Client: The target is the central Cas2-like domain-containing protein of the PaaX-like transcriptional repressor type, from bacteria. How does the starting antibody Fv sit on it?

Target: MDYKKGQLFISLTKEGREKAKKYDIDFLEIKKPKKWDRKWRILIFDIADKHRVKREALRGKIKELGLFQLQKSVWICPYEFFKEVAVMRDFFGLSNEEMQIITATSIENDHDARIFFNLKS

Starting design: VH: QVQLQQSGAEVMKPGASVKISCKGTGYTSKRYSTEWVKQRPGHGLERIGEIWVFFSIMNYNEKFRGKATFTADKSSKTAYMQLSSLTSEDSAVYYCARADVKHYRMDYWGQGTSVTVSS VL: DVLMTQTPLSLPVSLGDQASISCRSSQSLLDSDGDNYLEWYLQKPGQSPKLLIYKASNRFSGVPDRFSGSGSGTDFTLKISRVEAEDLGVYYCFQNLHEPFTFGGGTKLEIK

Computed backbone of the complex, before any changes:
Amino acid sequence: MDYKKGQLFISLTKEGREKAKKYDIDFLEIKKPKKWDRKWRILIFDIADKHRVKREALRGKIKELGLFQLQKSVWICPYEFFKEVAVMRDFFGLSNEEMQIITATSIENDHDARIFFNLKS
Amino acid sequence: QVQLQQSGAEVMKPGASVKISCKGTGYTSKRYSTEWVKQRPGHGLERIGEIWVFFSIMNYNEKFRGKATFTADKSSKTAYMQLSSLTSEDSAVYYCARADVKHYRMDYWGQGTSVTVSS
Amino acid sequence: DVLMTQTPLSLPVSLGDQASISCRSSQSLLDSDGDNYLEWYLQKPGQSPKLLIYKASNRFSGVPDRFSGSGSGTDFTLKISRVEAEDLGVYYCFQNLHEPFTFGGGTKLEIK
């Protein structure tokens, strides 16, 4: 275990490096299943005004993950991302009340979201 | 060990610009913002704002908008503050400090950089 | 902006005395999470400020137990049970609930 330039360096096997990426904020990735279960995962968050920098960082990471924005703090994805949210909660120090996932069988208007995710009716 | 090393004292003329550096060592910088604080003689402490280097996000006290500009070099873990259009009101000691973005506590401070603006 | 008022401005003491410093905010620092977002800093002569107390009453790592913080809402107190020479300097309260985050004007602890 080497410490250099304020960074912790760990030598890992190839398998260990791939597993570590699942828990690293830099390498978060939502896995696309072969078949969509026709459910939407809605990410909602409510971060206090005193944490503006944290809120901006979170929105940027959510967009990078490829979620579709319905509102400033309401984002959706057709695929599961509970593990990715757990990593984000830990990194940003967020409670369950500040960041939640809702699974829905339908939303009133999902046309643009279906286009965004390249989903067929 | 956590350390924040600031650049040396500056003597400047009115109207000039100055750039102050703050290099952090001894910690992983991803979860920390760099805070900037001004101390004029007889005027106490005044928070200028912050930069979260990892995400390149800045937040300024509106009072300092246009006066202070934050930048950073992520690879060298160095944050910078530029002060523009210097006047005698800008003569002060400027501190950087790190703050954990979970709790926003300024737990470690740099040694300070004295800026003197003389006519 | 939240105004932070410290009293007294100067506090002369003898070594070994108890010292008490007051900080009053123009708005409540008690958040909905139940915590008060009030910190205390000490700036010794010729040094940068150092964190003493966070969330009104929690001592930062390495701070002696003769320092204690108390208060809630708008009224806060820092107490030093037995002043030592190393405690001399200027004490600042700081609120980090309402942007822009603001410091008090300072209280100078000095020898009589």

Consultant: Numbering runs sequentially along each chain. VH Trp52, Phe54, Phe55 and Ile57 in CDR-H2 cover a hydrophobic patch around the target's helical residues Val53, Ala57, Phe91 and Phe92, with salt bridges nearby. Every structure and effect described here comes from computational prediction, not measurement.

Client: What happens with VH lysine 30 to tyrosine plus VL phenylalanine 101 to isoleucine?

Consultant: Lys30 forms salt bridges with target Asp24 and Asp26 and touches Phe91, while Phe101 grazes target Lys50. Predicted affinity decreases sharply, and no reliable pose emerges. Lost charge pairing is a plausible cause, though neither substitution is isolated.

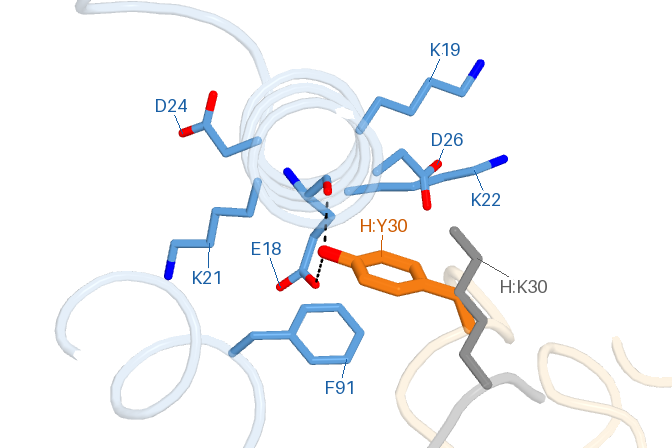
VH lysine 30 to tyrosine near target Asp24, Asp26 and Phe91, with the old side chain gray, the new orange and target residues blue. The close-ups each come from a single predicted structure, whose polar contacts are dashed; the text counts only contacts that most of the models share.

Client: And VH tyrosine 27 to glutamine?

Consultant: Tyr27 has no consistent target contact. Predicted binding is essentially unchanged, and glutamine finds no steady partner either. The starting design remains the reference for comparison.

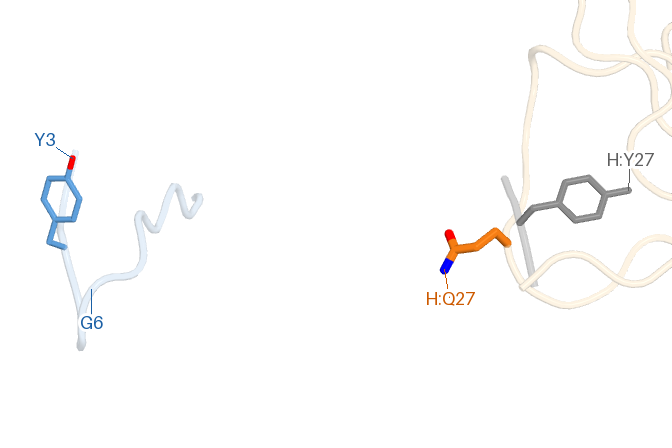
VH tyrosine 27 to glutamine, with target Tyr3 and Gly6.

Client: What about VH tyrosine 104 to glycine with VL tyrosine 37 to leucine?

Consultant: These rings rest against target His51 and Lys50, respectively. The variant shows a large predicted loss. Its placement is uncertain, so contacts cannot tell us which ring matters.

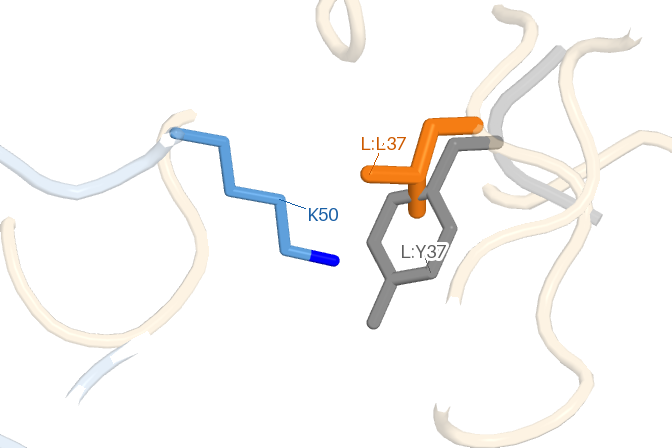
VL tyrosine 37 to leucine beside target Lys50.

Client: VH lysine 30 to threonine with VH lysine 102 to phenylalanine?

Consultant: Lys30 pairs with target Asp24 and Asp26, while Lys102 hydrogen-bonds to the target's Asp90 backbone and touches Gly93. The predicted effect is strongly negative, with no dependable pose. Removing positive charges beside acidic residues may be responsible.

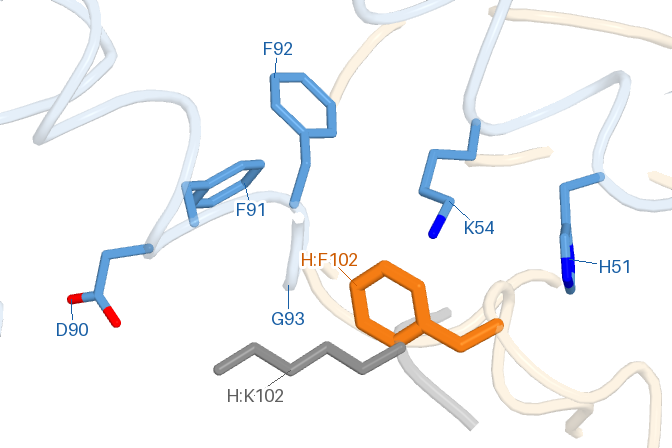
VH lysine 102 to phenylalanine near target Asp90 and Gly93.

Client: How about VH isoleucine 57 to leucine and VH tyrosine 104 to phenylalanine?

Consultant: Ile57 lies against target Val53, Glu56 and Ala57, and Tyr104 against His51. Predicted affinity holds level, so the reference stays. Both replacements keep those contacts, probably because their chemistry is similar. Elsewhere, target Arg52 gains a salt bridge to VL Glu99 but loses packing with VH Asn59.

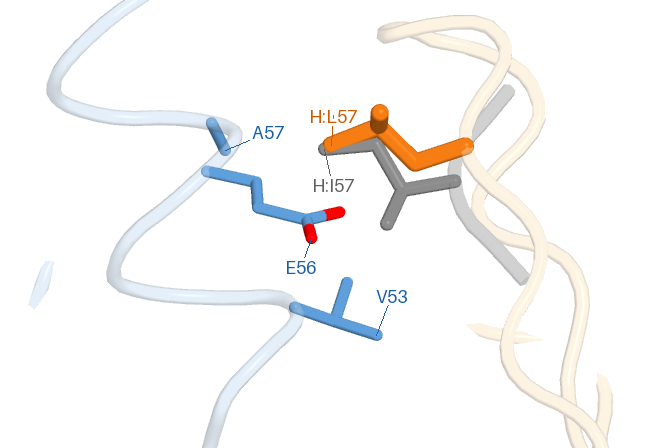
VH isoleucine 57 to leucine beside target Val53, Glu56 and Ala57.

Client: What does VH serine 33 to leucine do?

Consultant: Ser33, in CDR-H1, makes no lasting contact with the target. The substitution is predicted to improve binding, and this variant becomes the reference. Leucine lightly brushes target Val53, and VH Tyr104 now also meets target Lys54. A larger nonpolar side chain may fill out the edge of the hydrophobic interface.

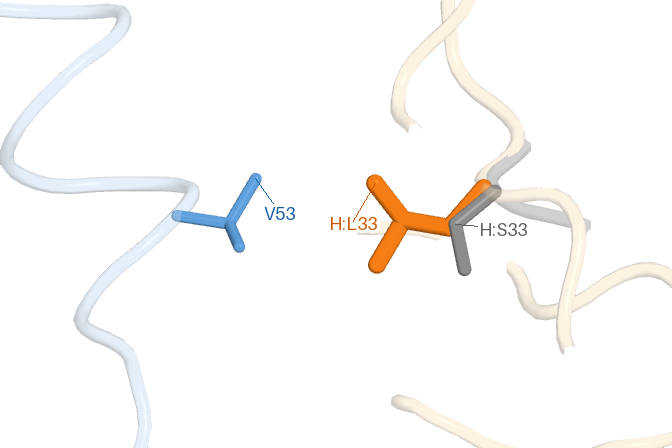
VH serine 33 to leucine beside target Val53.

Client: And VH phenylalanine 55 to isoleucine?

Consultant: Phe55 nestles against target Ala57, Phe91 and Phe92. Predicted affinity decreases steeply, leaving no credible pose. Hydrophobicity alone seems insufficient here, and the ring's reach and flat face probably matter.

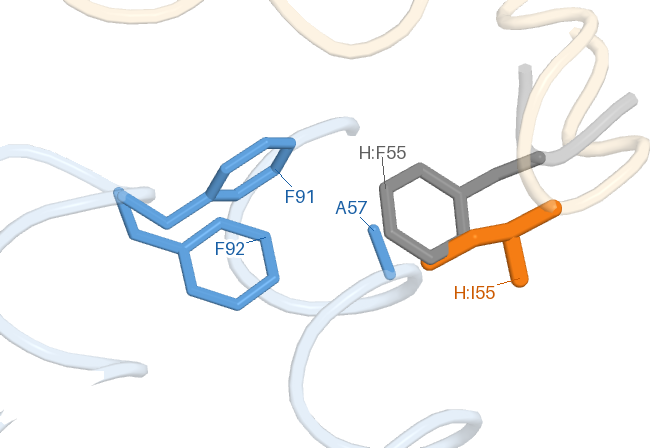
VH phenylalanine 55 to isoleucine near target Ala57, Phe91 and Phe92.

Client: VH phenylalanine 54 to tryptophan?

Consultant: Phe54 contacts target Ile25, Asp26 and Phe91. The predicted effect is neutral, and the reference stands. Tryptophan hydrogen-bonds to Asp26 but gives up Ile25 and Phe91, while VH Phe55 loses target Phe92, so the changes may cancel.

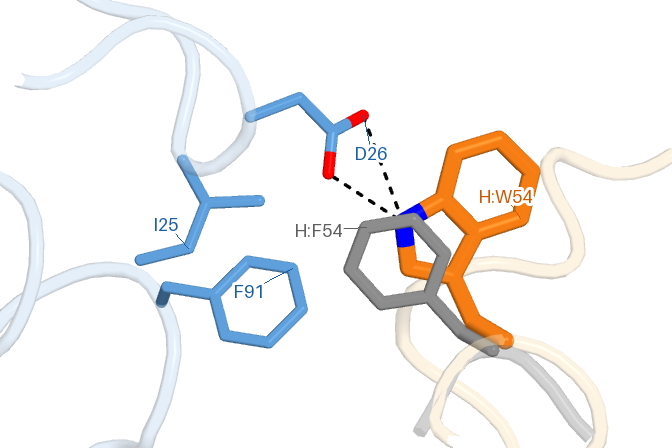
VH phenylalanine 54 to tryptophan near target Ile25, Asp26 and Phe91.

Client: What about VH phenylalanine 55 to leucine with VH tyrosine 104 to arginine?

Consultant: Phe55 covers target Ala57, Phe91 and Phe92, and Tyr104 touches His51 and Lys54. The pair is predicted to impair binding severely, and no pose is trustworthy. Losing the ring at 55 could suffice, as isoleucine suggests, though arginine near target Lys54 may contribute.

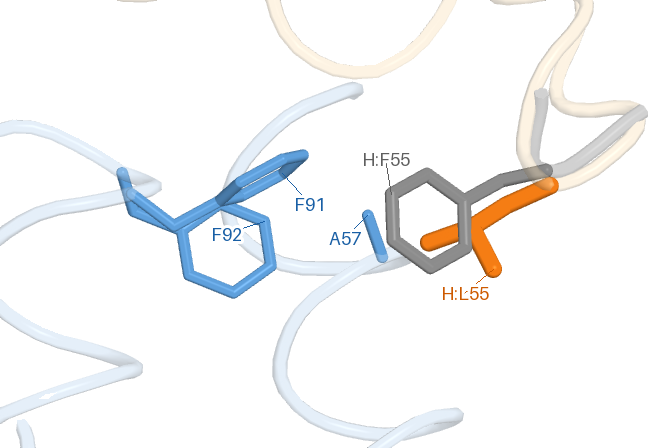
VH phenylalanine 55 to leucine, overlaid on the earlier design's pose, with target Ala57, Phe91 and Phe92.

Client: And VH phenylalanine 55 to proline?

Consultant: This removes the same ring from the same hydrophobic patch. A large predicted loss follows, with no settled pose. Proline may also distort the CDR-H2 backbone.

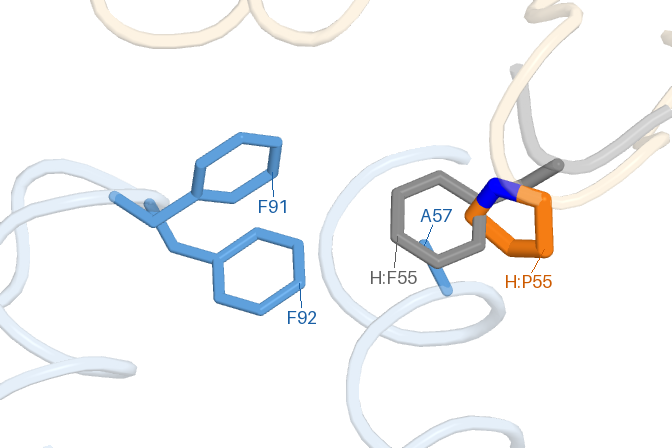
VH phenylalanine 55 to proline near target Ala57, Phe91 and Phe92.

Client: How about VH tryptophan 52 to phenylalanine with VH phenylalanine 54 to tyrosine?

Consultant: Trp52 spans target Val53, Ala57, Phe91 and Phe92, while Phe54 meets Ile25, Asp26 and Phe91. Predicted affinity increases greatly, and both substitutions join Leu33 in the reference. Phe52 keeps the tryptophan's partners except Phe91, and Tyr54 hydrogen-bonds to Asp26. VH Val101 now reaches target Phe92, VH Tyr104 bonds to the target's Lys54 backbone, and VL Glu99 pairs with target Arg52. The smaller ring may let neighboring loops settle closer, but neither substitution can be credited alone.

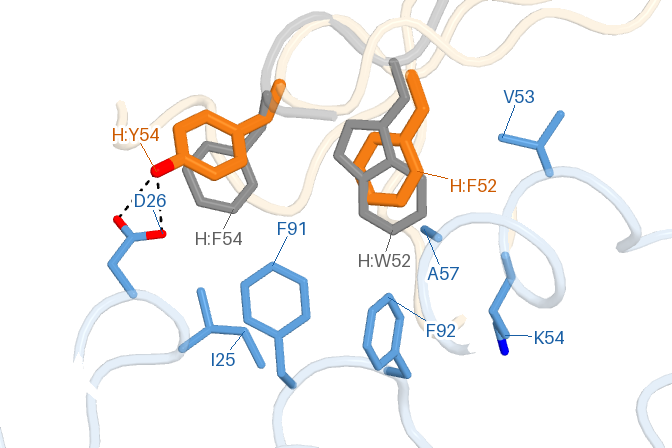
VH tryptophan 52 to phenylalanine and phenylalanine 54 to tyrosine, with target Asp26, Val53, Ala57, Phe91 and Phe92.

Client: VL tyrosine 37 to phenylalanine?

Consultant: In this reference, Tyr37 only skims target Lys50. The predicted effect is negative. Phenylalanine skims it too, so the contacts do not explain the cost of losing the hydroxyl.

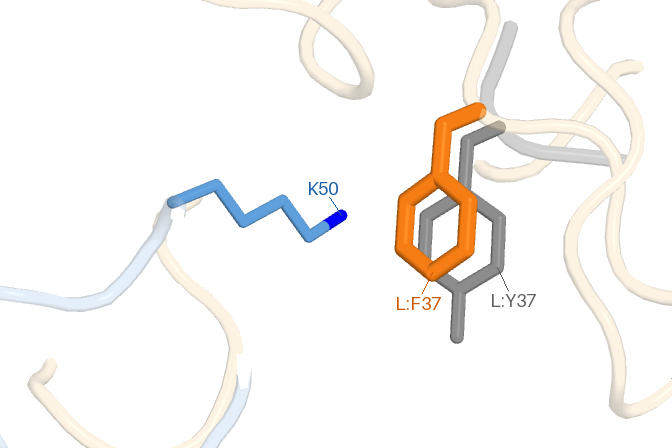
VL tyrosine 37 to phenylalanine beside target Lys50.

Client: What does VH tyrosine 104 to glutamate do?

Consultant: Tyr104, in CDR-H3, leans on target His51 and Lys54 and hydrogen-bonds to the latter's backbone. Predicted affinity decreases. Glutamate touches and hydrogen-bonds to His51, which apparently does not make up for losing Lys54.

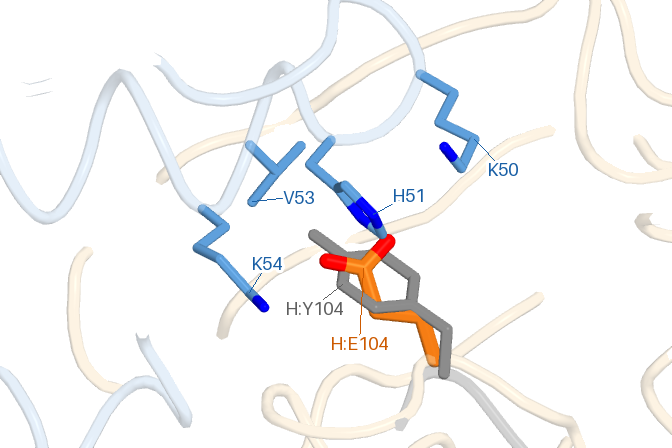
VH tyrosine 104 to glutamate near target His51 and Lys54.

Client: And VH tyrosine 54 to glutamate with VH tyrosine 104 to valine?

Consultant: Tyr54 bonds to target Asp26, and Tyr104 holds His51 and Lys54. The predicted loss is large. Glu54 puts negative charge beside Asp26, while Val104 keeps only a faint contact with His51. Repulsion and reduced packing may both contribute.

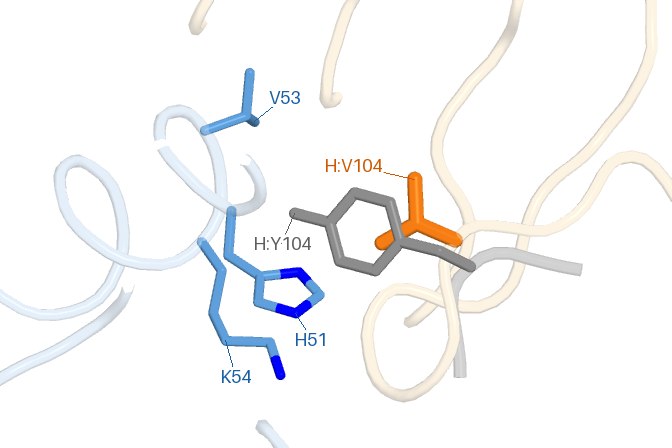
VH tyrosine 104 to valine near target His51, Val53 and Lys54.

Client: What about VH tyrosine 104 to aspartate with VL leucine 97 to asparagine?

Consultant: Tyr104 again engages target His51 and Lys54, while Leu97 just reaches target Lys50. Predicted binding stays about level, so the reference is kept. Asp104 retains only His51, and Asn97 hydrogen-bonds to Lys50, possibly offsetting the lost Lys54 contacts.

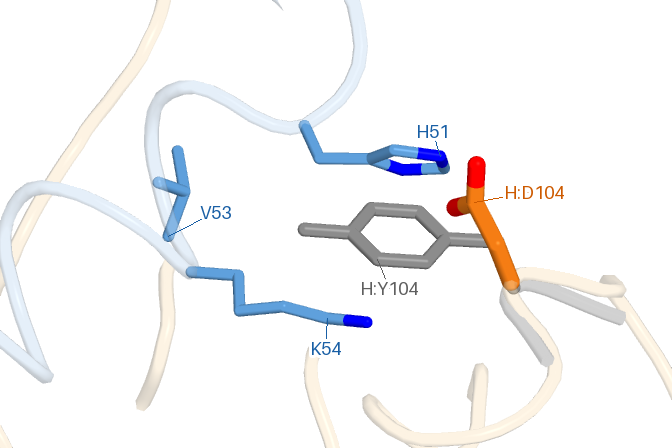
VH tyrosine 104 to aspartate near target His51, Val53 and Lys54.

Client: Which design comes out best overall?

Consultant: The one combining VH serine 33 to leucine, tryptophan 52 to phenylalanine and phenylalanine 54 to tyrosine. It shows a large predicted gain over the start, with moderate confidence in the modelled interface.

Final design: VH: QVQLQQSGAEVMKPGASVKISCKGTGYTSKRYLTEWVKQRPGHGLERIGEIFVYFSIMNYNEKFRGKATFTADKSSKTAYMQLSSLTSEDSAVYYCARADVKHYRMDYWGQGTSVTVSS VL: DVLMTQTPLSLPVSLGDQASISCRSSQSLLDSDGDNYLEWYLQKPGQSPKLLIYKASNRFSGVPDRFSGSGSGTDFTLKISRVEAEDLGVYYCFQNLHEPFTFGGGTKLEIK

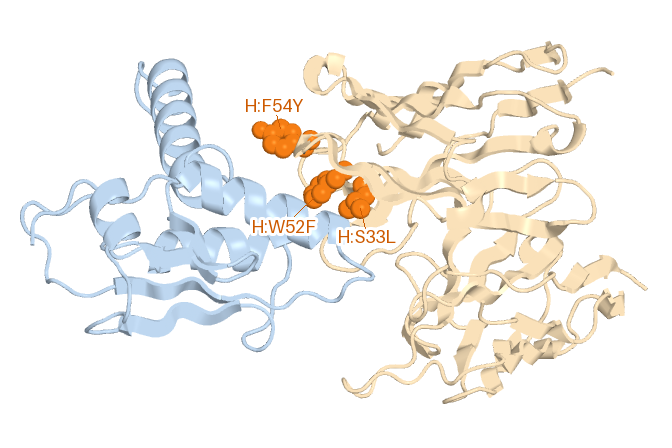
The whole final complex, with the target pale blue, the binder pale orange and side chains differing from the start as orange spheres.

Client: So what does this target want from a binder?

Consultant: The predictions favor hydrophobic cover for target Val53, Ala57, Phe91 and Phe92, supplied by VH Leu33, Phe52, Phe55 and an aliphatic residue at 57. Around it, they favor VH Tyr54, paired with Phe52, hydrogen-bonding to target Asp26, and VH Lys30 and Lys102 facing the target's aspartates, though those lysines change only in double substitutions. An aromatic residue suits VH 104, although aspartate is tolerated alongside VL Asn97. The predictions argue against replacing the ring at VH 55 with an aliphatic side chain, removing the hydroxyl of VL Tyr37 and, less certainly, placing negative charge beside target Asp26.